The target is a bacterial MbtH-like domain-containing protein. Its binding site spans a short stretch of strands, a neighbouring helix rich in hydrophobic side chains, and a loop leading into another helix.

Target sequence: MSFDRDDTNFRVLVNHEEQYSLWPDYKSVPGGWRDTGVSGNRAHCLQHIESVWVDMRPRSLREFMQQQAANAPRQ

The binder is an antibody Fv, which starts as: VH: QVQLVQSGAEVKKPGASVKVSCKAFGYISLNDMIHWVRQAPGQGLEWVGWILLHIGMTKYAQKFQGRVTMTRDTSISTAYMELSRLRSDDTAVYYCARWYYSDDGSFKMVWGQGTMVTVSS VL: DIQMTQSPSSVSASVGDRVTIACRASQDIYGYLNWYQQRPGKAPQLLIYAASNLQSGVPSRFSGSGSGTDFTLTINSLQPEDFATYYCQQLRSYPYTFGGGTKLEIK

Predicted complex (target, then binder):
Amino acid sequence: MSFDRDDTNFRVLVNHEEQYSLWPDYKSVPGGWRDTGVSGNRAHCLQHIESVWVDMRPRSLREFMQQQAANAPRQ
Amino acid sequence: QVQLVQSGAEVKKPGASVKVSCKAFGYISLNDMIHWVRQAPGQGLEWVGWILLHIGMTKYAQKFQGRVTMTRDTSISTAYMELSRLRSDDTAVYYCARWYYSDDGSFKMVWGQGTMVTVSS
Amino acid sequence: DIQMTQSPSSVSASVGDRVTIACRASQDIYGYLNWYQQRPGKAPQLLIYAASNLQSGVPSRFSGSGSGTDFTLTINSLQPEDFATYYCQQLRSYPYTFGGGTKLEIK
């Protein structure tokens, strides 16, 4: 419910597109998300997310762009 | 089906502040991002910044750093943009837009209707 | 900041024409470029993301191409509903700057 509470322990979640979020540790992890193993208060988890989620574009888009750049002619 | 509804038009004097709201209706995911974009009358689009609706993390264009604050209330699925120390060149329509990447990496976008903010002496 | 230069600033065309709109970035943005259509009095709507990917529901007469610094939006067989202003936007680095727009008018 509230994701602003400092007294709640959170888990840092990641999806298969390498996007991140927070989840209260007392709730089961929602479908499509995976526990990263990082947990703590809100400030700790946000600091971690900011350090690891430097490119917010989803993984599949980044891979598409890499493939397109490798194969795209300059025409 | 997501829909964004923004607060009504505002008229402000220079030096005042304005707070525009953007309420999301429909499904909200853990990675939804609300962008704010403004458009001065007869001019082009200007990116102001974004907020992650769920976790509240923000990024602002440097031009607005120190004058803009983006917040949200997850209990009512609403994002806010507050702009302080208003001046006449802040007169614009302010749009919120939900930007998200679907599971297949495709980019999706939904826009609010816009909020006219007029700053006049 | 990355500057986005659109050309032309306006274009007059007839239904059925082929129209191209150019967008140039001041530095390499790879393919991180979106195209938007904005009809008068309406919010912008996404046409193309990542330079060349057509958004769901957008007619196939729209296409995008380019990479690096030079990008093109093409409308094949212009329709009456296509008369609008078109914007590019780079999403390579903050701030996510827009081009100045291209107004497409009926001849």

Binder residues carry the label HC (heavy chain) or LC (light chain), and unlabelled residues are the target's. Numbering is sequential along each chain. All structures and outcomes here are computed predictions, and none comes from an assay.

At the start, CDR-H1 lies against the strands around target S21, and CDR-H2 covers L22, L46, I49 and W53. CDR-H3 meets P58, and the light chain sits by R57 and M65.

## Step 1: HC L30→F + LC G31→D + LC L91→I

With HC L30→F + LC G31→D + LC L91→I, predicted affinity decreases sharply. HC L30 in CDR-H1 originally nestles against target S21, W23 and W33, with a backbone hydrogen bond to S21. LC G31 in CDR-L1 grazes M65, and the backbone of LC L91 in CDR-L3 bonds to R57. The edited binder cannot be placed reliably. Phenylalanine may crowd the tryptophans, but the blame cannot be assigned to one edit.

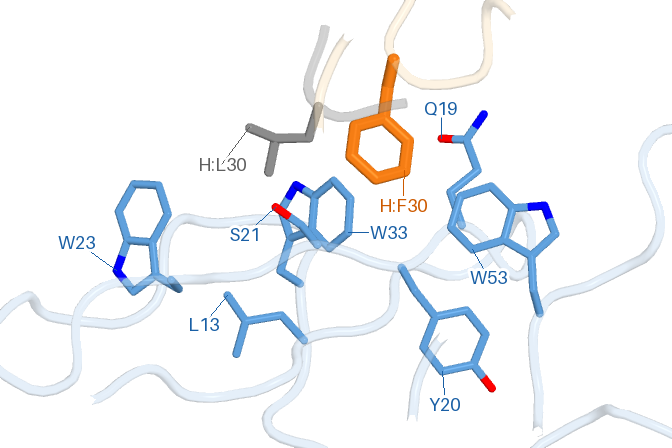
HC L30→F, with the old side chain gray, the new one orange, and target residues including S21, W23 and W33 blue. These views use one predicted model apiece and draw its polar contacts as dashes; the text follows the consensus of the predictions, so the two can differ.

## Step 2: LC A50→G

With LC A50→G in CDR-L2, the modelled interaction gets weaker. Alanine lightly brushes target L61 and M65, whereas glycine keeps only the touch on M65. Losing the methyl group probably removes a little hydrophobic contact and may loosen the loop. The starting design remains the best design so far.

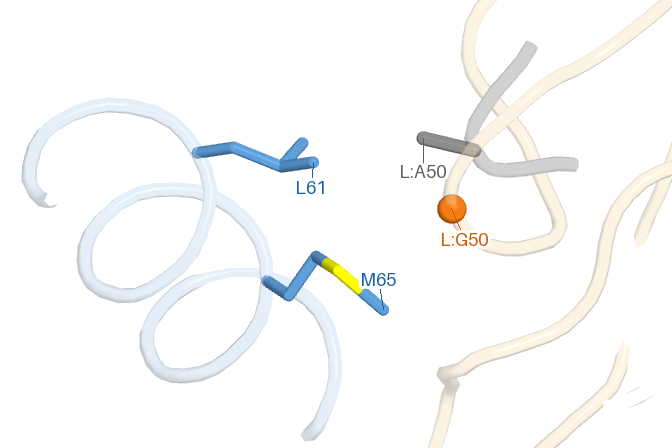
LC A50→G beside target L61 and M65.

## Step 3: HC D103→E

HC D103→E in CDR-H3 leaves predicted affinity about the same. Neither residue holds a lasting contact with the target here, so extending the same charge by one carbon has little to act on. Aspartate stays.

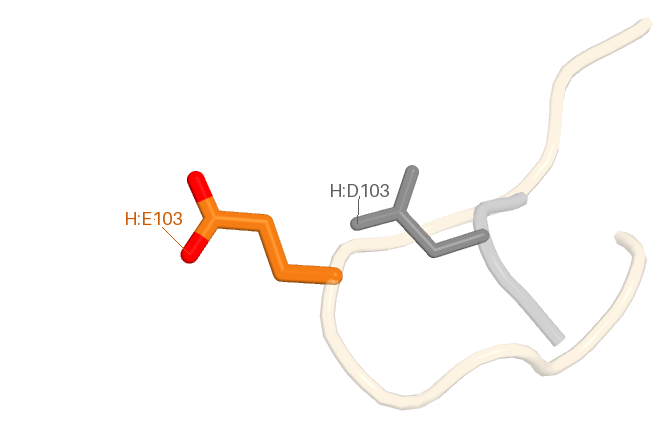
HC D103→E, with the old binder laid onto the new pose and no target residue close enough to draw.

## Step 4: HC I55→L

HC I55→L in CDR-H2 increases predicted affinity. Isoleucine rests against target S21, L22 and L46 and makes a backbone hydrogen bond to R42. Leucine preserves all of this and also reaches I49. The two side chains are the same size, but leucine branches farther from the backbone, which seems to fit the hydrophobic space between strand and helix more closely. The edit is carried forward.

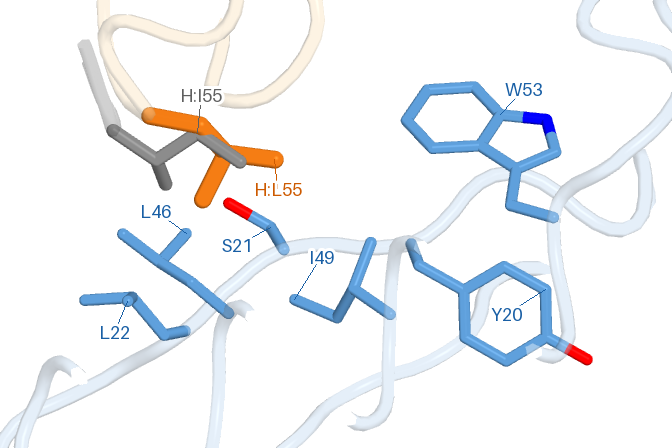
HC I55→L among target S21, L22, L46 and I49.

## Step 5: HC Y100→R + HC Y101→W + LC R92→Q

The combination HC Y100→R + HC Y101→W + LC R92→Q is superior by the score, and all three edits are kept. In CDR-H3, HC position 100 has no stable target contact before or after. HC W101 lies on target P58 and L61 as the tyrosine does, but offers a broader ring.

In CDR-L3, LC R92 puts a positive charge near the equally positive target R57. Neutral glutamine instead hydrogen bonds to R57 through both backbone and side chain. Trading repulsion for hydrogen bonds is a plausible source of the gain, although no variant isolates it.

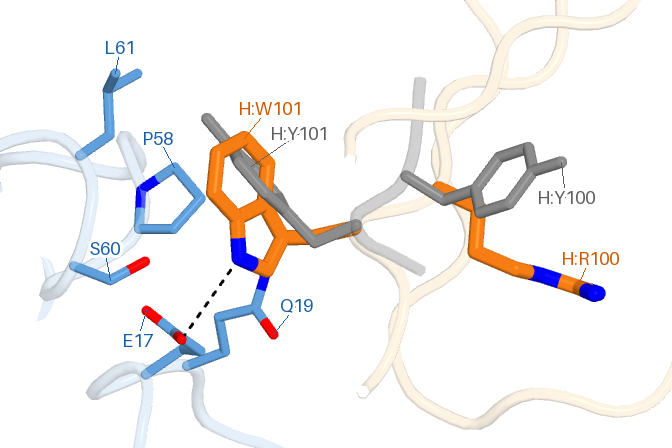
HC Y101→W and HC Y100→R, with target E17, P58, S60 and L61.

## Step 6: HC S102→D

HC S102→D leaves the modelled interaction essentially unchanged. Neither serine nor aspartate engages the target steadily from this CDR-H3 position, so the new charge apparently finds nothing to attract or repel. The edit is not kept.

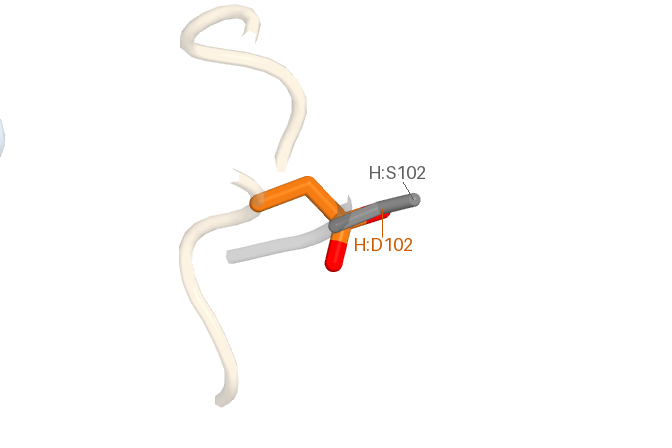
HC S102→D, with no target residue near enough to show.

## Step 7: HC L55→F

HC L55→F makes the modelled interaction much weaker. Phenylalanine still touches target S21 and L46 but gives up L22, I49 and the backbone bond to R42. The loss spreads: HC L30 no longer packs against S21, HC N31 leaves W33, and HC H54 loses its hydrogen bond to the L22 backbone. The ring is probably too large for the space and displaces both CDR-H2 and CDR-H1. Leucine stays.

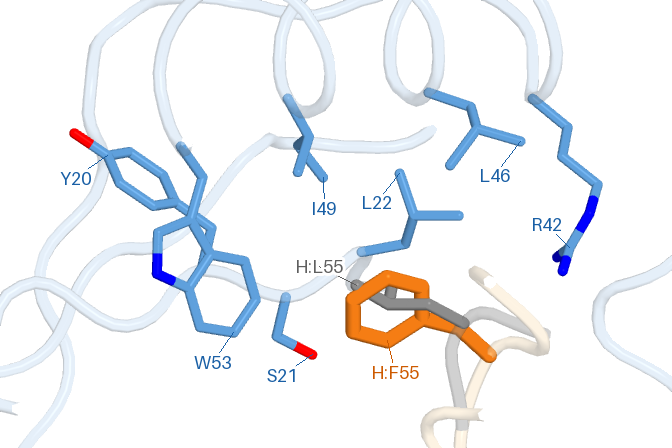
HC L55→F amid target S21, L22, R42, L46 and I49.

## Step 8: HC L52→W

By the score, HC L52→W in CDR-H2 is far inferior to the best design so far and is dropped. Leucine leans on target W53. Tryptophan touches both W53 and M56, but HC L55 loses its contact with I49. The bulky indole may push the loop out of its seat, so more contact at one position need not improve the whole interface.

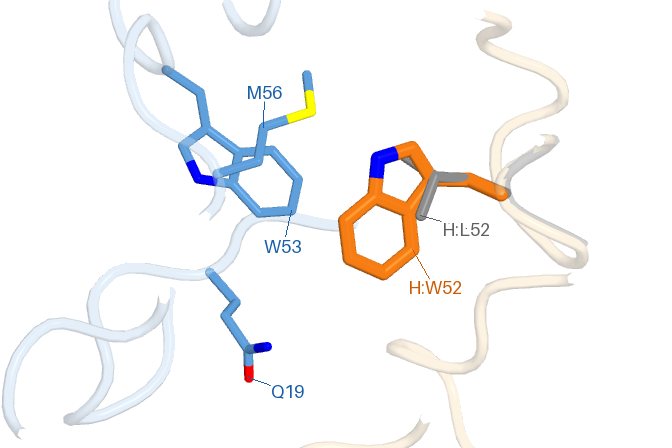
HC L52→W near target Q19, W53 and M56.

## Step 9: HC L52→W + HC H54→I + LC Y32→E

HC L52→W + HC H54→I + LC Y32→E brings a large decrease in predicted affinity. Beforehand, HC L52 contacts target W53, HC H54 touches F3 and bonds to the L22 backbone, and LC Y32 in CDR-L1 spreads across R57, L61 and M65. Afterwards there is no trustworthy pose to inspect. The tryptophan is already costly alone, so the effects of removing the histidine and tyrosine remain unknown. None of the edits is kept.

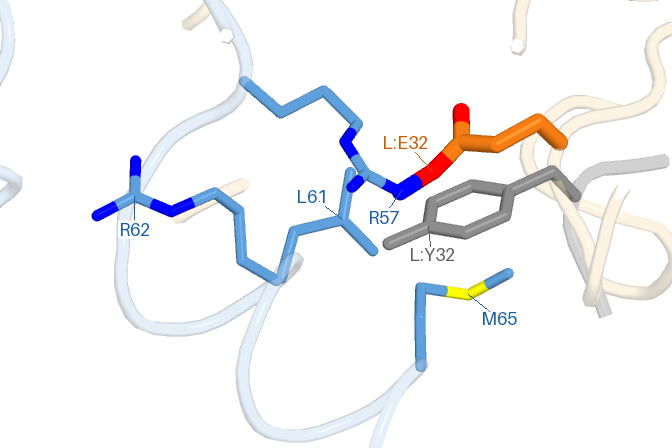
LC Y32→E with target R57, L61, R62 and M65.

## Step 10: HC F107→L

With HC F107→L in CDR-H3, the modelled interaction gets stronger, and this becomes the best design so far. Neither side chain has a persistent target contact, so the contacts do not explain the gain. An indirect effect on the shape of the loop is possible.

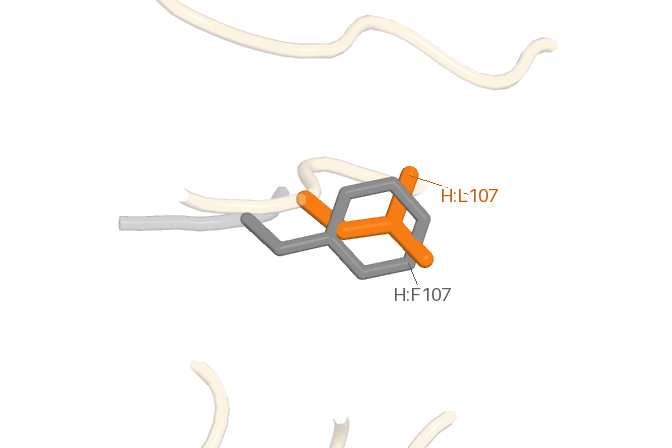
HC F107→L, with no target residue within drawing range.

## Step 11: HC S29→F

HC S29→F in CDR-H1 is about level by the score and is not adopted. Although it adjoins HC L30, this position makes no steady contact as either serine or phenylalanine. The added ring presumably has no target surface to cover.

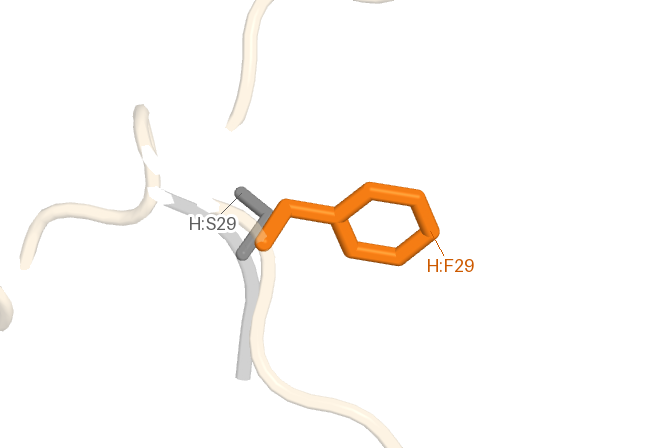
HC S29→F, with no target residue close enough to appear.

## Step 12: HC M57→D

After HC M57→D in CDR-H2, predicted affinity decreases. Methionine stretches along the helix over target L46, I49 and E50. The shorter aspartate loses both hydrophobic partners and touches only E50, placing two negative charges together. Lost packing and repulsion probably both contribute, and methionine stays.

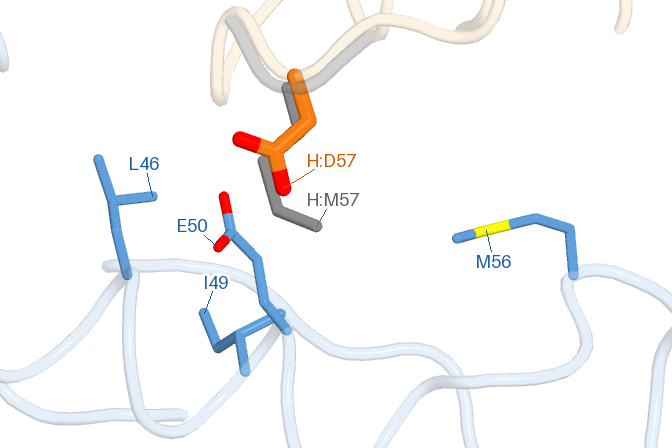
HC M57→D beside target L46, I49 and E50.

## Step 13: HC L52→I

HC L52→I brings no appreciable change in the modelled interaction. Isoleucine meets target W53 just as leucine does. Together with step 8, this suggests that the position tolerates different branching but not much more bulk. Leucine is retained.

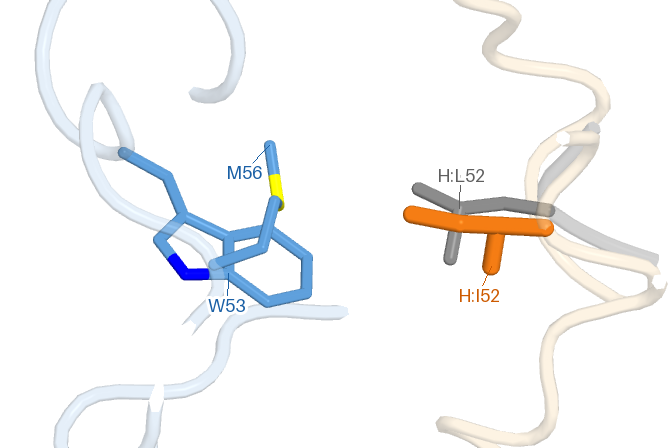
HC L52→I next to target W53 and M56.

## Step 14: HC G105→F

After HC G105→F in CDR-H3, predicted affinity holds roughly steady. Glycine only skims target E17, P58 and S60, while phenylalanine settles against S60, L61 and F64. HC L52 also gains M56, and HC W101 gains packing on E17 and a hydrogen bond to S60. However, the backbone bonds from HC L55 to R42 and from LC L91 to R57 disappear. Gains and losses seem to cancel, and glycine stays.

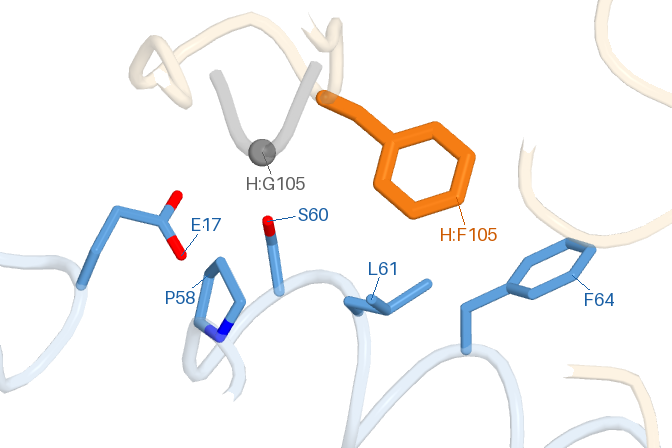
HC G105→F with target P58, S60, L61 and F64.

## Step 15: HC N31→H

HC N31→H in CDR-H1 is comparable by the score to the best design so far. Both side chains lie against target Q19 and W33, but histidine lacks asparagine's hydrogen bond to Q19. New packing elsewhere, of HC M33 on M56 and HC L55 on W53, may compensate. The edit is set aside.

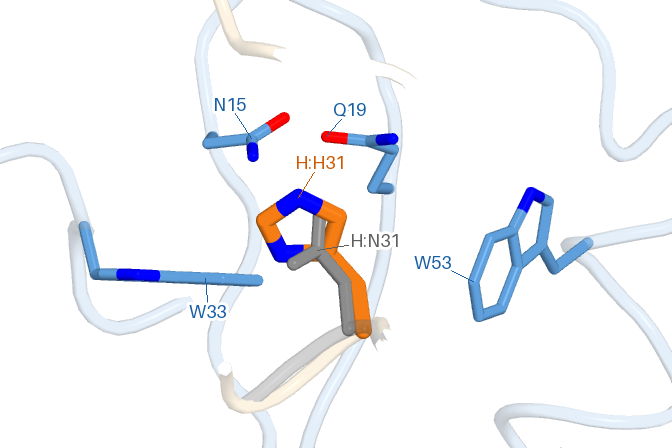
HC N31→H near target Q19 and W33.

## Step 16: HC M57→R + HC D103→R + LC Q92→Y

With HC M57→R + HC D103→R + LC Q92→Y, the modelled interaction gets far weaker, and the set is discarded. HC R57 forms a salt bridge with target E50 and bonds to the W53 backbone, but abandons L46 and I49. HC D103, which by now has a backbone bond to H16, becomes an arginine that merely grazes E17 and G32. LC Y92 keeps the backbone bond to target R57 but loses the side-chain one. HC L55 gains W53 and loses its bond to R42.

No single edit can be blamed, but the salt bridge evidently does not make up for the combined losses.

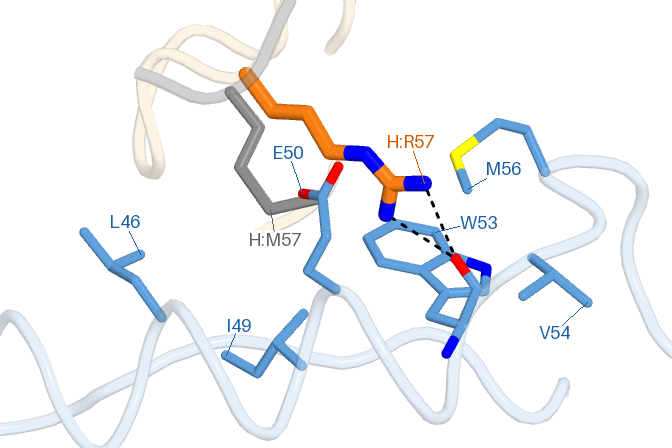
HC M57→R with target L46, I49, E50 and W53.

## Step 17: HC S102→N + HC G105→Y + LC A50→G

HC S102→N + HC G105→Y + LC A50→G is inferior by the score and is not kept. HC position 102 only brushes target E17 either way. HC Y105 replaces glycine's faint contacts with packing on S60, L61 and F64 and a backbone bond to S60. LC A50 now rests on L61, and glycine exchanges this for light touches on F64 and M65. Since LC A50→G is unfavorable alone in step 2, it is the likeliest cause, though not isolated here.

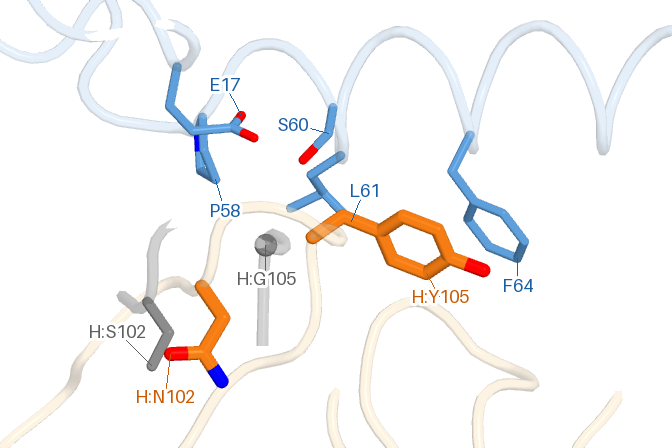
HC G105→Y and HC S102→N, with target E17, S60, L61 and F64.

## Step 18: HC H54→Y

With HC H54→Y in CDR-H2, predicted affinity is much the same. Tyrosine reproduces histidine's hydrogen bond to the target L22 backbone and keeps the backbone bond to R42. Added packing on L22 brings no clear benefit, which suggests that the shared hydrogen bonds matter more. Histidine remains.

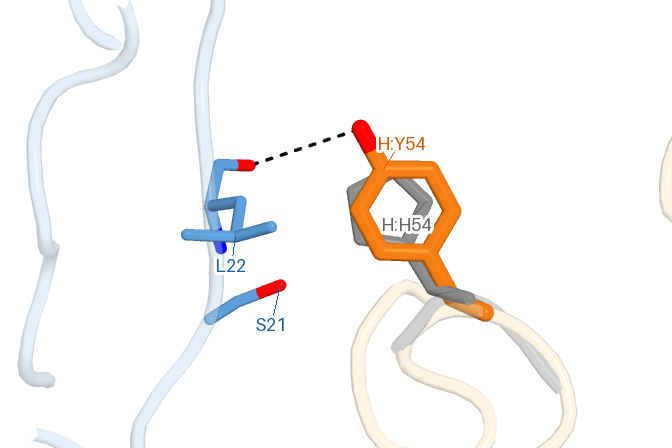
HC H54→Y beside target S21 and L22.

## The resulting design

The overall best is the design from step 10, which carries HC I55→L + HC Y100→R + HC Y101→W + HC F107→L + LC R92→Q. It is far superior to the start by the score, and its interface is predicted with confidence.

Its sequence is: VH: QVQLVQSGAEVKKPGASVKVSCKAFGYISLNDMIHWVRQAPGQGLEWVGWILLHLGMTKYAQKFQGRVTMTRDTSISTAYMELSRLRSDDTAVYYCARWRWSDDGSLKMVWGQGTMVTVSS VL: DIQMTQSPSSVSASVGDRVTIACRASQDIYGYLNWYQQRPGKAPQLLIYAASNLQSGVPSRFSGSGSGTDFTLTINSLQPEDFATYYCQQLQSYPYTFGGGTKLEIK

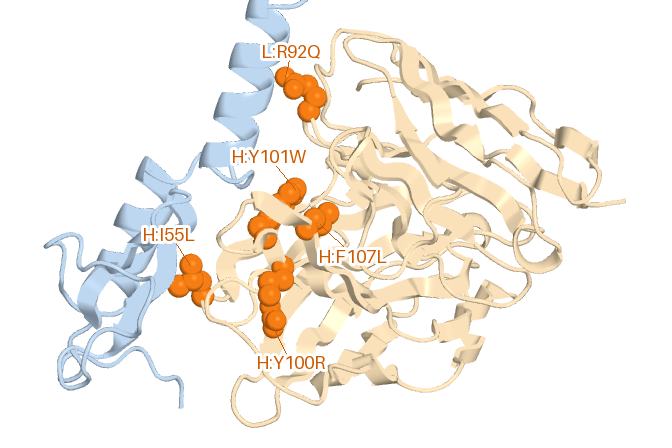
The whole final complex, with the target pale blue, the binder pale orange, and side chains that differ from the start as orange spheres.

## What this target wants

The predictions favor medium-sized hydrophobic side chains in CDR-H2: leucine at HC 55 against target L22, L46 and I49, methionine at HC 57 along the helix, and leucine or isoleucine at HC 52 against W53. HC 54 accepts histidine or tyrosine, both able to bond to the L22 backbone. Alongside, HC L30 and HC N31 hold the surface around Q19, S21, W23 and W33.

Around target R57, P58, L61 and M65, the favored design has aromatic rings at HC 101 and LC 32, alanine at LC 50, and a neutral hydrogen-bonding glutamine at LC 92. Leucine is preferred over phenylalanine at HC 107, for reasons the contacts do not show.

The predictions argue against bulky rings at HC 52 and HC 55, aspartate at HC 57 beside E50, and glycine at LC 50. They favor keeping the existing hydrophobic fit and backbone hydrogen bonds over adding contacts that disturb them.